The target is the cell division protein ZapA from Alicyclobacillus.

Target sequence: MERSSTNKIRVDIHGNQYTLRGSESVDHMKQVAKTVDDLMRALSMSHTYLDAKRVAVLTAVNLANDLLLLQKQYDELVALLDERTKSPPR

Starting minibinder sequence: ADITDEELFEKLARLLAEAIRTVRRYRARARRRGSDEEEEIARALTTQLSKVSLVFPMVAQFLYGDGNDNDIIIIIIDIDDDDDS

Predicted structure:
């Protein structure tokens, strides 16, 4: 039942192989995997004393922070486009 | 300061669930308003969600698994592209 609009690829990330599944294009899914691999590699090089588990946790924290900042940017854009109301939605 | 890896994982799981609902709402708003700027940022949010959702099962595997499961499937957050069926 998972065959219609989903793509499925295998990728290598920080020494382990994973299966990605999603509705985005294969190229997009590969780009996401590459971005994560690059970040994990950079964090591992900056913190050579961390094992793979802690590098993954630190990577997740960094990406979550970027997500929250991007959500804030979206809220600011929407507020700018809705200048007449000036009241934030609840 | 005194957050364990398991507590941090639970916080990330809740953040991911909330972010999915928020991004869906943002995507719906961008489509309704026809705004290219809103659409671009909503796509960036979806991509960032995909990165978080990719790492989430990796952390879960370190906490609860042994890391040799080839069935670890990372689900990339679905947006508008799969409504053409």
């Amino acid at each position: 039942m998972e065959r219609s609009s989903t793509n499925k690829i295998r990728v290598d990330i920080h020494g382990n192989q994973y299966t990605l599944r999603g509705s985005e294009s294969v190229d997009h899914m590969k780009q996401v995997a590459k971005t994560v691999d690059d970040l994990m590699r950079a964090l591992s090089m900056s913190h050579t004393y961390l094992d793979a588990k802690r590098v993954a946790v630190l990577t997740a924290v960094n990406l979550a922070n970027d997500l929250l900042l991007l959500q804030k940017q979206y809220d600011e854009l929407v507020a700018l486009l809705d200048e007449r109301t000036k009241s934030p939605p609840r | 300061a005194d957050i364990t890896d398991e507590e941090l994982f639970e916080k990330l799981a809740r953040l991911l669930a909330e972010a999915i609902r928020t991004v869906r709402r943002y995507r719906a708003r961008a489509r309704r308003r026809g705004s290219d700027e809103e659409e671009e940022i909503a796509r960036a949010l979806t991509t960032q969600l995909s990165k978080v959702s990719l790492v989430f099962p990796m952390v879960a595997q370190f906490l609860y698994g042994d890391g040799n499961d080839n069935d670890i499937i990372i689900i990339i957050i679905d947006i508008d592209d799969d409504d053409d069926s």

All structures and changes in binding described here are computed predictions, with no measurement to confirm them.

The first variant, I73N, leaves predicted affinity about the same. In the binder's short strand, Ile73 rests against target Arg21, which the polar asparagine only grazes. That side-chain contact seems to contribute little. The starting design remains the reference, the best design so far, on which each new variant is built.

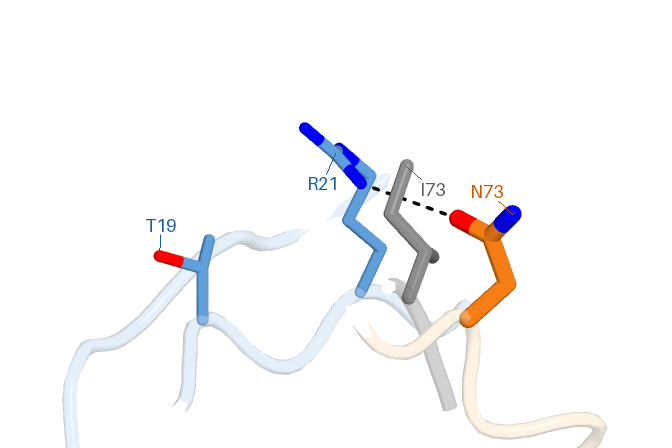
I73N beside target Thr19 and Arg21, with the old side chain in gray, the new one in orange and target residues in blue. Throughout, dashed lines are the polar contacts of just the one model drawn; the text follows the consensus of the predictions, so the two can differ.

I41M brings a predicted gain. From the binder's second helix, Ile41 packs against target Tyr74 and Leu77, and the longer, more flexible methionine keeps both while reaching target Gln73. The benefit could come from that reach, or from methionine suiting a helix better than isoleucine, which branches next to the backbone. This variant becomes the reference.

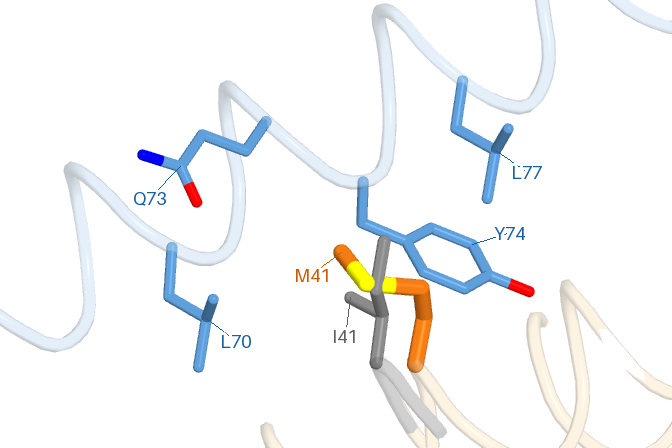
I41M with target Leu70, Gln73, Tyr74 and Leu77.

Together, L12R, L45D, I74V and I76F are expected to reduce affinity sharply. The binder can no longer be placed reliably on the target, so only the old contacts offer clues. Binder Leu45 sits against target Leu70, Gln71 and Tyr74, where aspartate would bury a charge, while binder Leu12 lies at the edge of target Ala60 and Ala64. The binder's loop residues Ile74 and Ile76 form backbone hydrogen bonds with the target's strand. L45D is a plausible cause, but it is not tested alone.

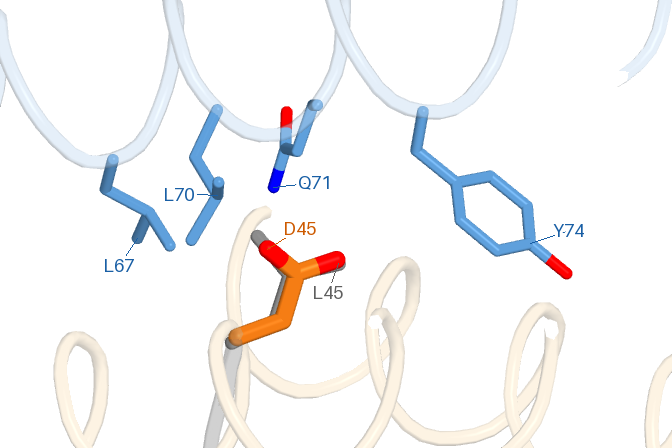
L45D with target Leu67, Leu70, Gln71 and Tyr74.

Pairing S35M with V55Y gives a large predicted loss, again without a dependable model of the complex. Ser35, in a binder loop, merely brushes target Leu81, whereas Val55 in the second helix fits against target Val36 and Ala60. Tyrosine may be too bulky for that spot, though the two replacements cannot be separated.

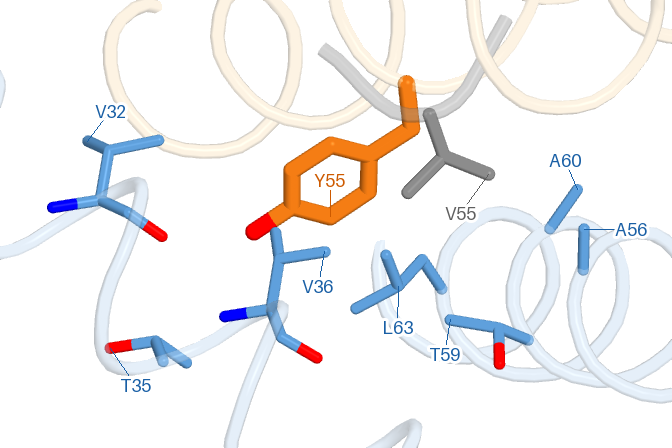
V55Y, laid onto the earlier design's pose, among target Val32, Thr35, Val36, Ala56, Thr59, Ala60 and Leu63.

L15A is expected to reduce affinity. Leu15 extends from the binder's first helix to target Ala64 and Leu68, and alanine is too short to hold either contact. Binder Ala19 now meets target Leu67, but this apparently does not make up for the lost hydrophobic packing.

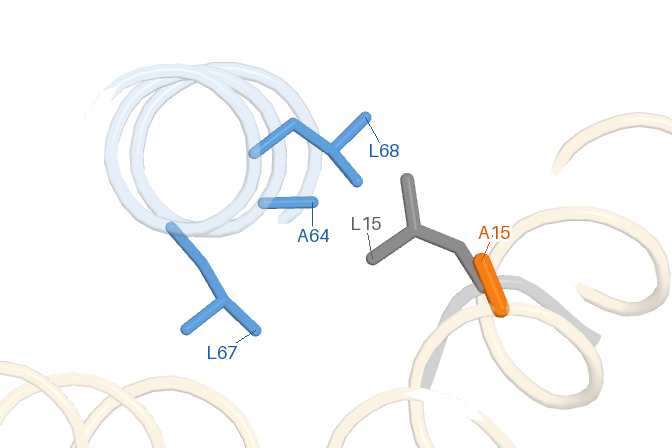
L15A with target Ala64, Leu67 and Leu68.

For L15P, E37D, V52A and I75A combined, the result is a large predicted loss. Proline loses the contacts of binder Leu15 and, lacking a backbone NH, probably disturbs the first helix. The alanines at binder positions 52 and 75 hardly reach target Leu63 and Arg21, respectively, and binder Gln48 loses its hydrogen bond to the target backbone. Some packing appears, including binder Asp37 against target Leu77, but the losses seem to outweigh it.

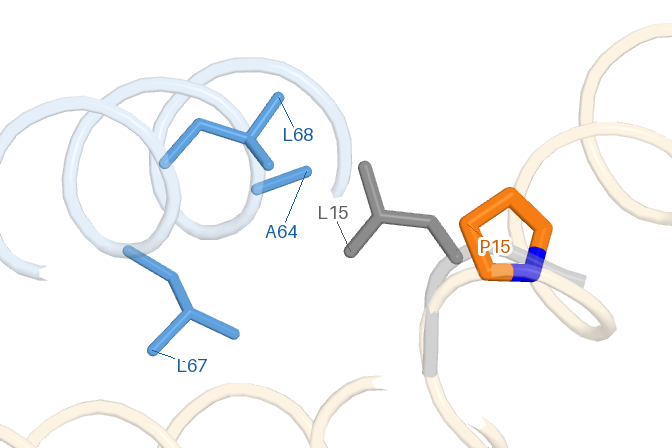
L15P with target Ala64, Leu67 and Leu68.

A variant carrying R33F, I72S, I73W and I77R shows a predicted loss. Phenylalanine removes the salt bridge from binder Arg33 to target Asp82. In the binder's strand, positions 72 and 73 both lose steady contact, including Ile72's packing against target Tyr18 and its backbone hydrogen bond with target Thr19. The new binder Arg77 only skims the target. Either the missing salt bridge or the loosened strand could be responsible.

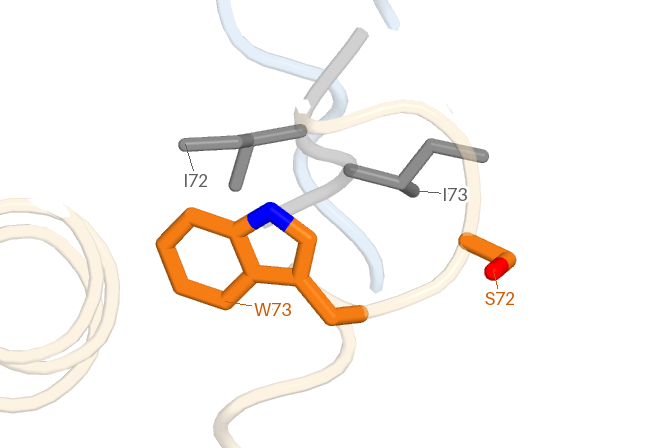
I72S and I73W, with the old binder laid onto the new pose and no target residue close enough to draw.

With M41L, predicted affinity is essentially unchanged, and the reference keeps methionine. Leucine holds on to target Tyr74 and Leu77 but misses Gln73, just as isoleucine does. That contact is therefore unlikely to explain methionine's advantage over isoleucine. A reading that fits all three residues is that this helical position prefers a side chain without a branch next to the backbone.

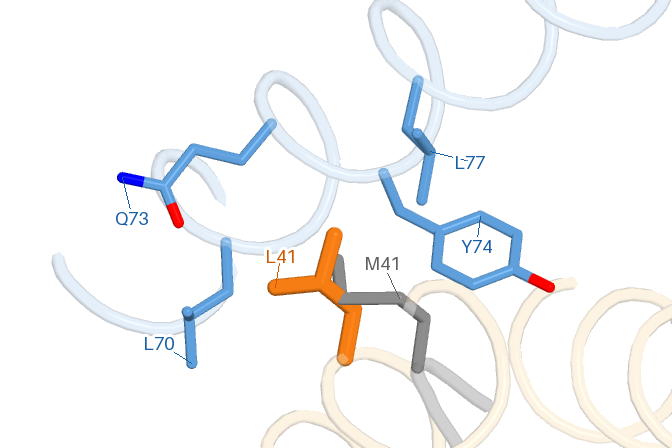
M41L with target Leu70, Gln73, Tyr74 and Leu77.

F56V and I74L together are expected to enhance affinity, and both enter the reference. Binder position 56, in the second helix, has no lasting target contact before or after. At loop position 74, leucine trades target Tyr18 for Met29, keeping the packing against Leu20 and the backbone bond to Arg21 but losing the one to Thr19. Elsewhere, binder Leu12 gains target Ala60 and binder Val55 gains target Thr59 and Leu63, while binder Ile76 and Asp78 lose hydrogen bonds. The helices may settle more snugly, although neither replacement can take the credit alone.

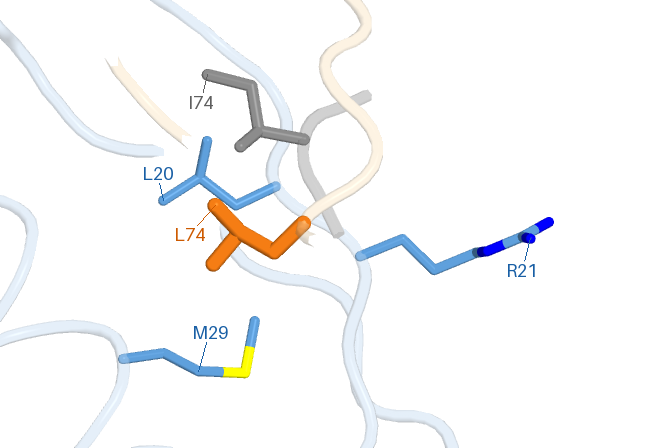
I74L with target Leu20, Arg21 and Met29, the old binder laid onto the new pose.

A19L produces a predicted loss. At this position in the binder's first helix, alanine and leucine both touch target Leu67, so the extra bulk finds no new partner. Crowding is possible, but the contacts do not explain the result.

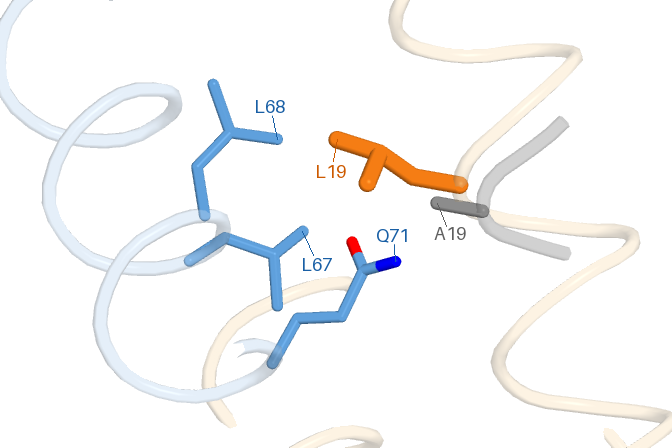
A19L with target Leu67, Leu68 and Gln71.

The replacement L54Q is expected to reduce affinity greatly. Leu54, on the binder's second helix, fills a hydrophobic pocket between the target's strand residues Ile13 and Leu20 and its helical residues Val32, Ala33 and Val36. Glutamine loses target Ile13 and Ala33, and binder Asn70 loses a backbone bond to target Thr19. Since glutamine is similar in size to leucine, the likely cost is placing a polar amide among side chains that cannot hydrogen-bond with it.

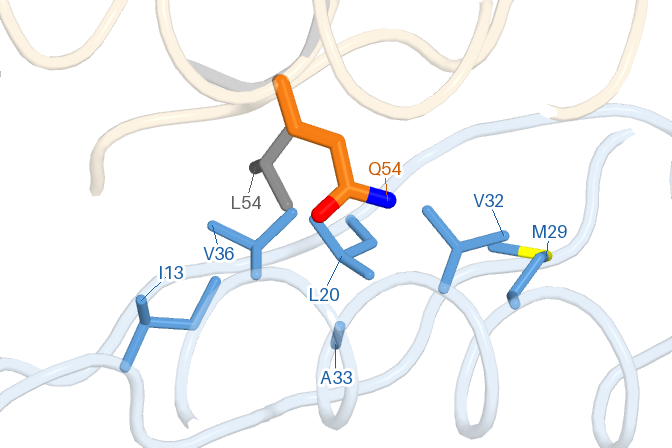
L54Q with target Ile13, Leu20, Met29, Val32, Ala33 and Val36.

D71E makes little difference to predicted affinity and is not kept. In the binder's strand, the longer glutamate lies against target Thr19, which aspartate scarcely reaches. The charge stays the same, and the added contact appears to be worth little.

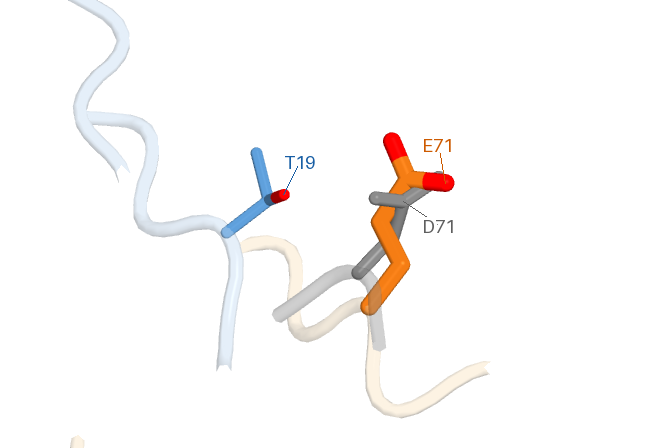
D71E beside target Thr19.

Combining Y26D, A30V, R33P and D71S leads to a large predicted loss, with no trustworthy bound arrangement. In the reference, binder Tyr26 packs against target Tyr74 and hydrogen-bonds to Asp75, and binder Arg33 pairs with target Asp82. Binder Ala30 and Asp71 make only marginal contact. The new aspartate could be repelled by target Asp75, while proline would remove the salt bridge and might distort the first helix. Their separate effects are unknown.

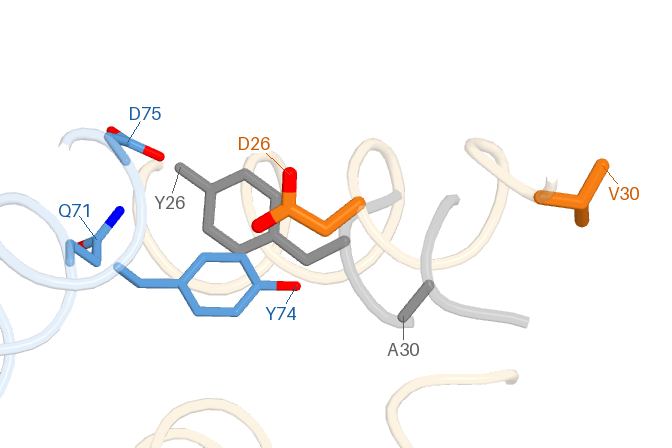
Y26D and A30V with target Gln71, Tyr74 and Asp75.

V55F with D78N is expected to reduce affinity substantially. Phenylalanine keeps valine's partners and adds target Met40 and Ala56, but nearby binder Val59 loses target Val57. Asparagine stays against target Glu24 and removes a pairing of like charges, which ought to be harmless. Suspicion thus falls on the ring, especially as the variant containing V55Y also fares poorly. An oversized side chain can touch more residues while fitting less well.

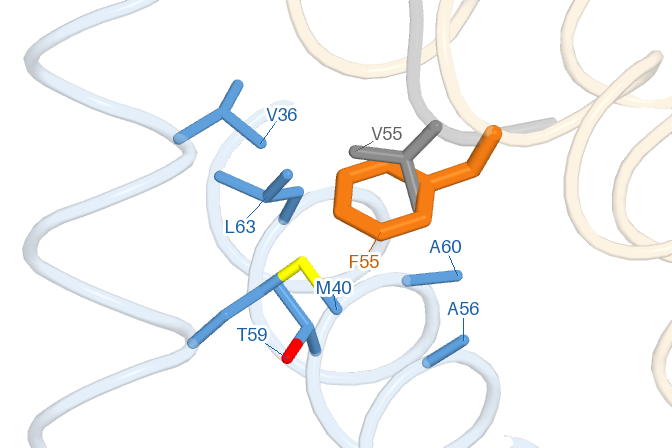
V55F with target Val36, Met40, Ala56, Thr59, Ala60 and Leu63.

Y26A, E37R, E38L and V52F jointly yield a predicted gain, and all are carried into the reference. On the binder's second helix, Leu38 replaces a charge with a hydrophobic side chain, adding target Leu77 and Val78 to its contacts with Tyr74 and Leu81. Binder Arg37 also leans on target Leu77. Binder Phe52 keeps target Leu63 and exchanges Leu67 for Ala60 and Ala64.

On the first helix, Ala26 retains its packing and backbone hydrogen bond with target Tyr74 but gives up the bond to Asp75. Binder Gln48 loses its contacts with target Leu63, Asp66 and Leu67. Better hydrophobic coverage plausibly outweighs these losses, though no variant isolates the replacement responsible.

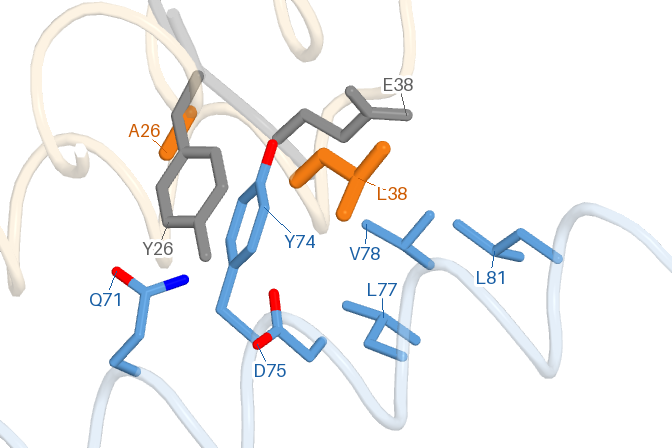
E38L and Y26A with target Gln71, Tyr74, Asp75, Leu77, Val78 and Leu81.

After D78M, predicted affinity stays about level, so the reference stands. Methionine removes a negative charge near target Glu24 and packs against it and Ser23. Binder Asp71 gains a salt bridge to target Arg10, but binder Asn70 and Ile72 lose backbone bonds to target Thr19 and Arg21, respectively. These shifts may cancel, or this loop position may simply matter little.

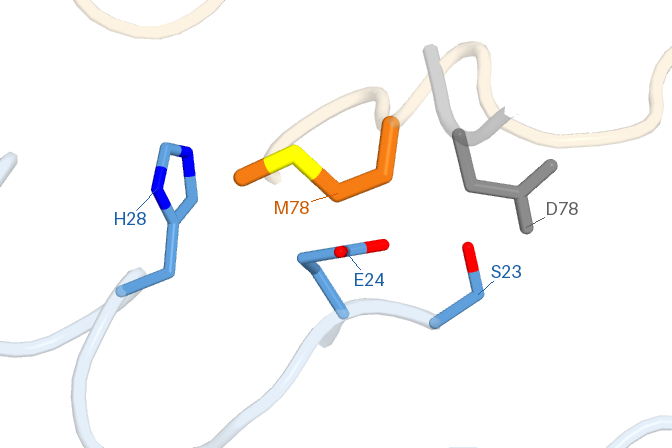
D78M with target Ser23, Glu24 and His28, the old binder laid onto the new pose.

The best design overall carries Y26A, E37R, E38L, I41M, V52F, F56V and I74L. It shows a large predicted gain over the start, and its interface is modelled with confidence.

Final sequence: ADITDEELFEKLARLLAEAIRTVRRARARARRRGSDRLEEMARALTTQLSKFSLVVPMVAQFLYGDGNDNDIILIIIDIDDDDDS

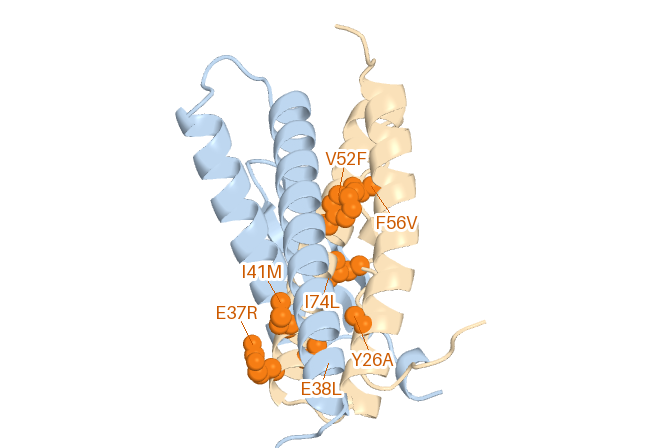
The whole final complex, with the target in pale blue, the binder in pale orange and side chains that differ from the start as orange spheres.

Against ZapA, the predictions favor a binder whose helices present a well-fitted hydrophobic face. Single replacements give the clearest evidence: binder position 54 wants a nonpolar residue such as leucine for the pocket around target Leu20 and Val36, position 15 needs more reach than alanine offers, and position 41 prefers methionine or leucine to isoleucine. Combined replacements suggest, less firmly, leucine at binder positions 38 and 45, phenylalanine at 52 and a compact valine at 55. The favored design also keeps binder Arg33 paired with target Asp82, and the backbone around binder positions 72 and 74 bonded to target Thr19 and Arg21.

The predictions argue against polar or charged groups in the hydrophobic patches, prolines in the first helix, leucine in place of binder Ala19 and, probably, aromatic rings at binder position 55. Binder positions 71, 73 and 78 tolerate the single replacements tried, but added contact at these edges brings no predicted gain.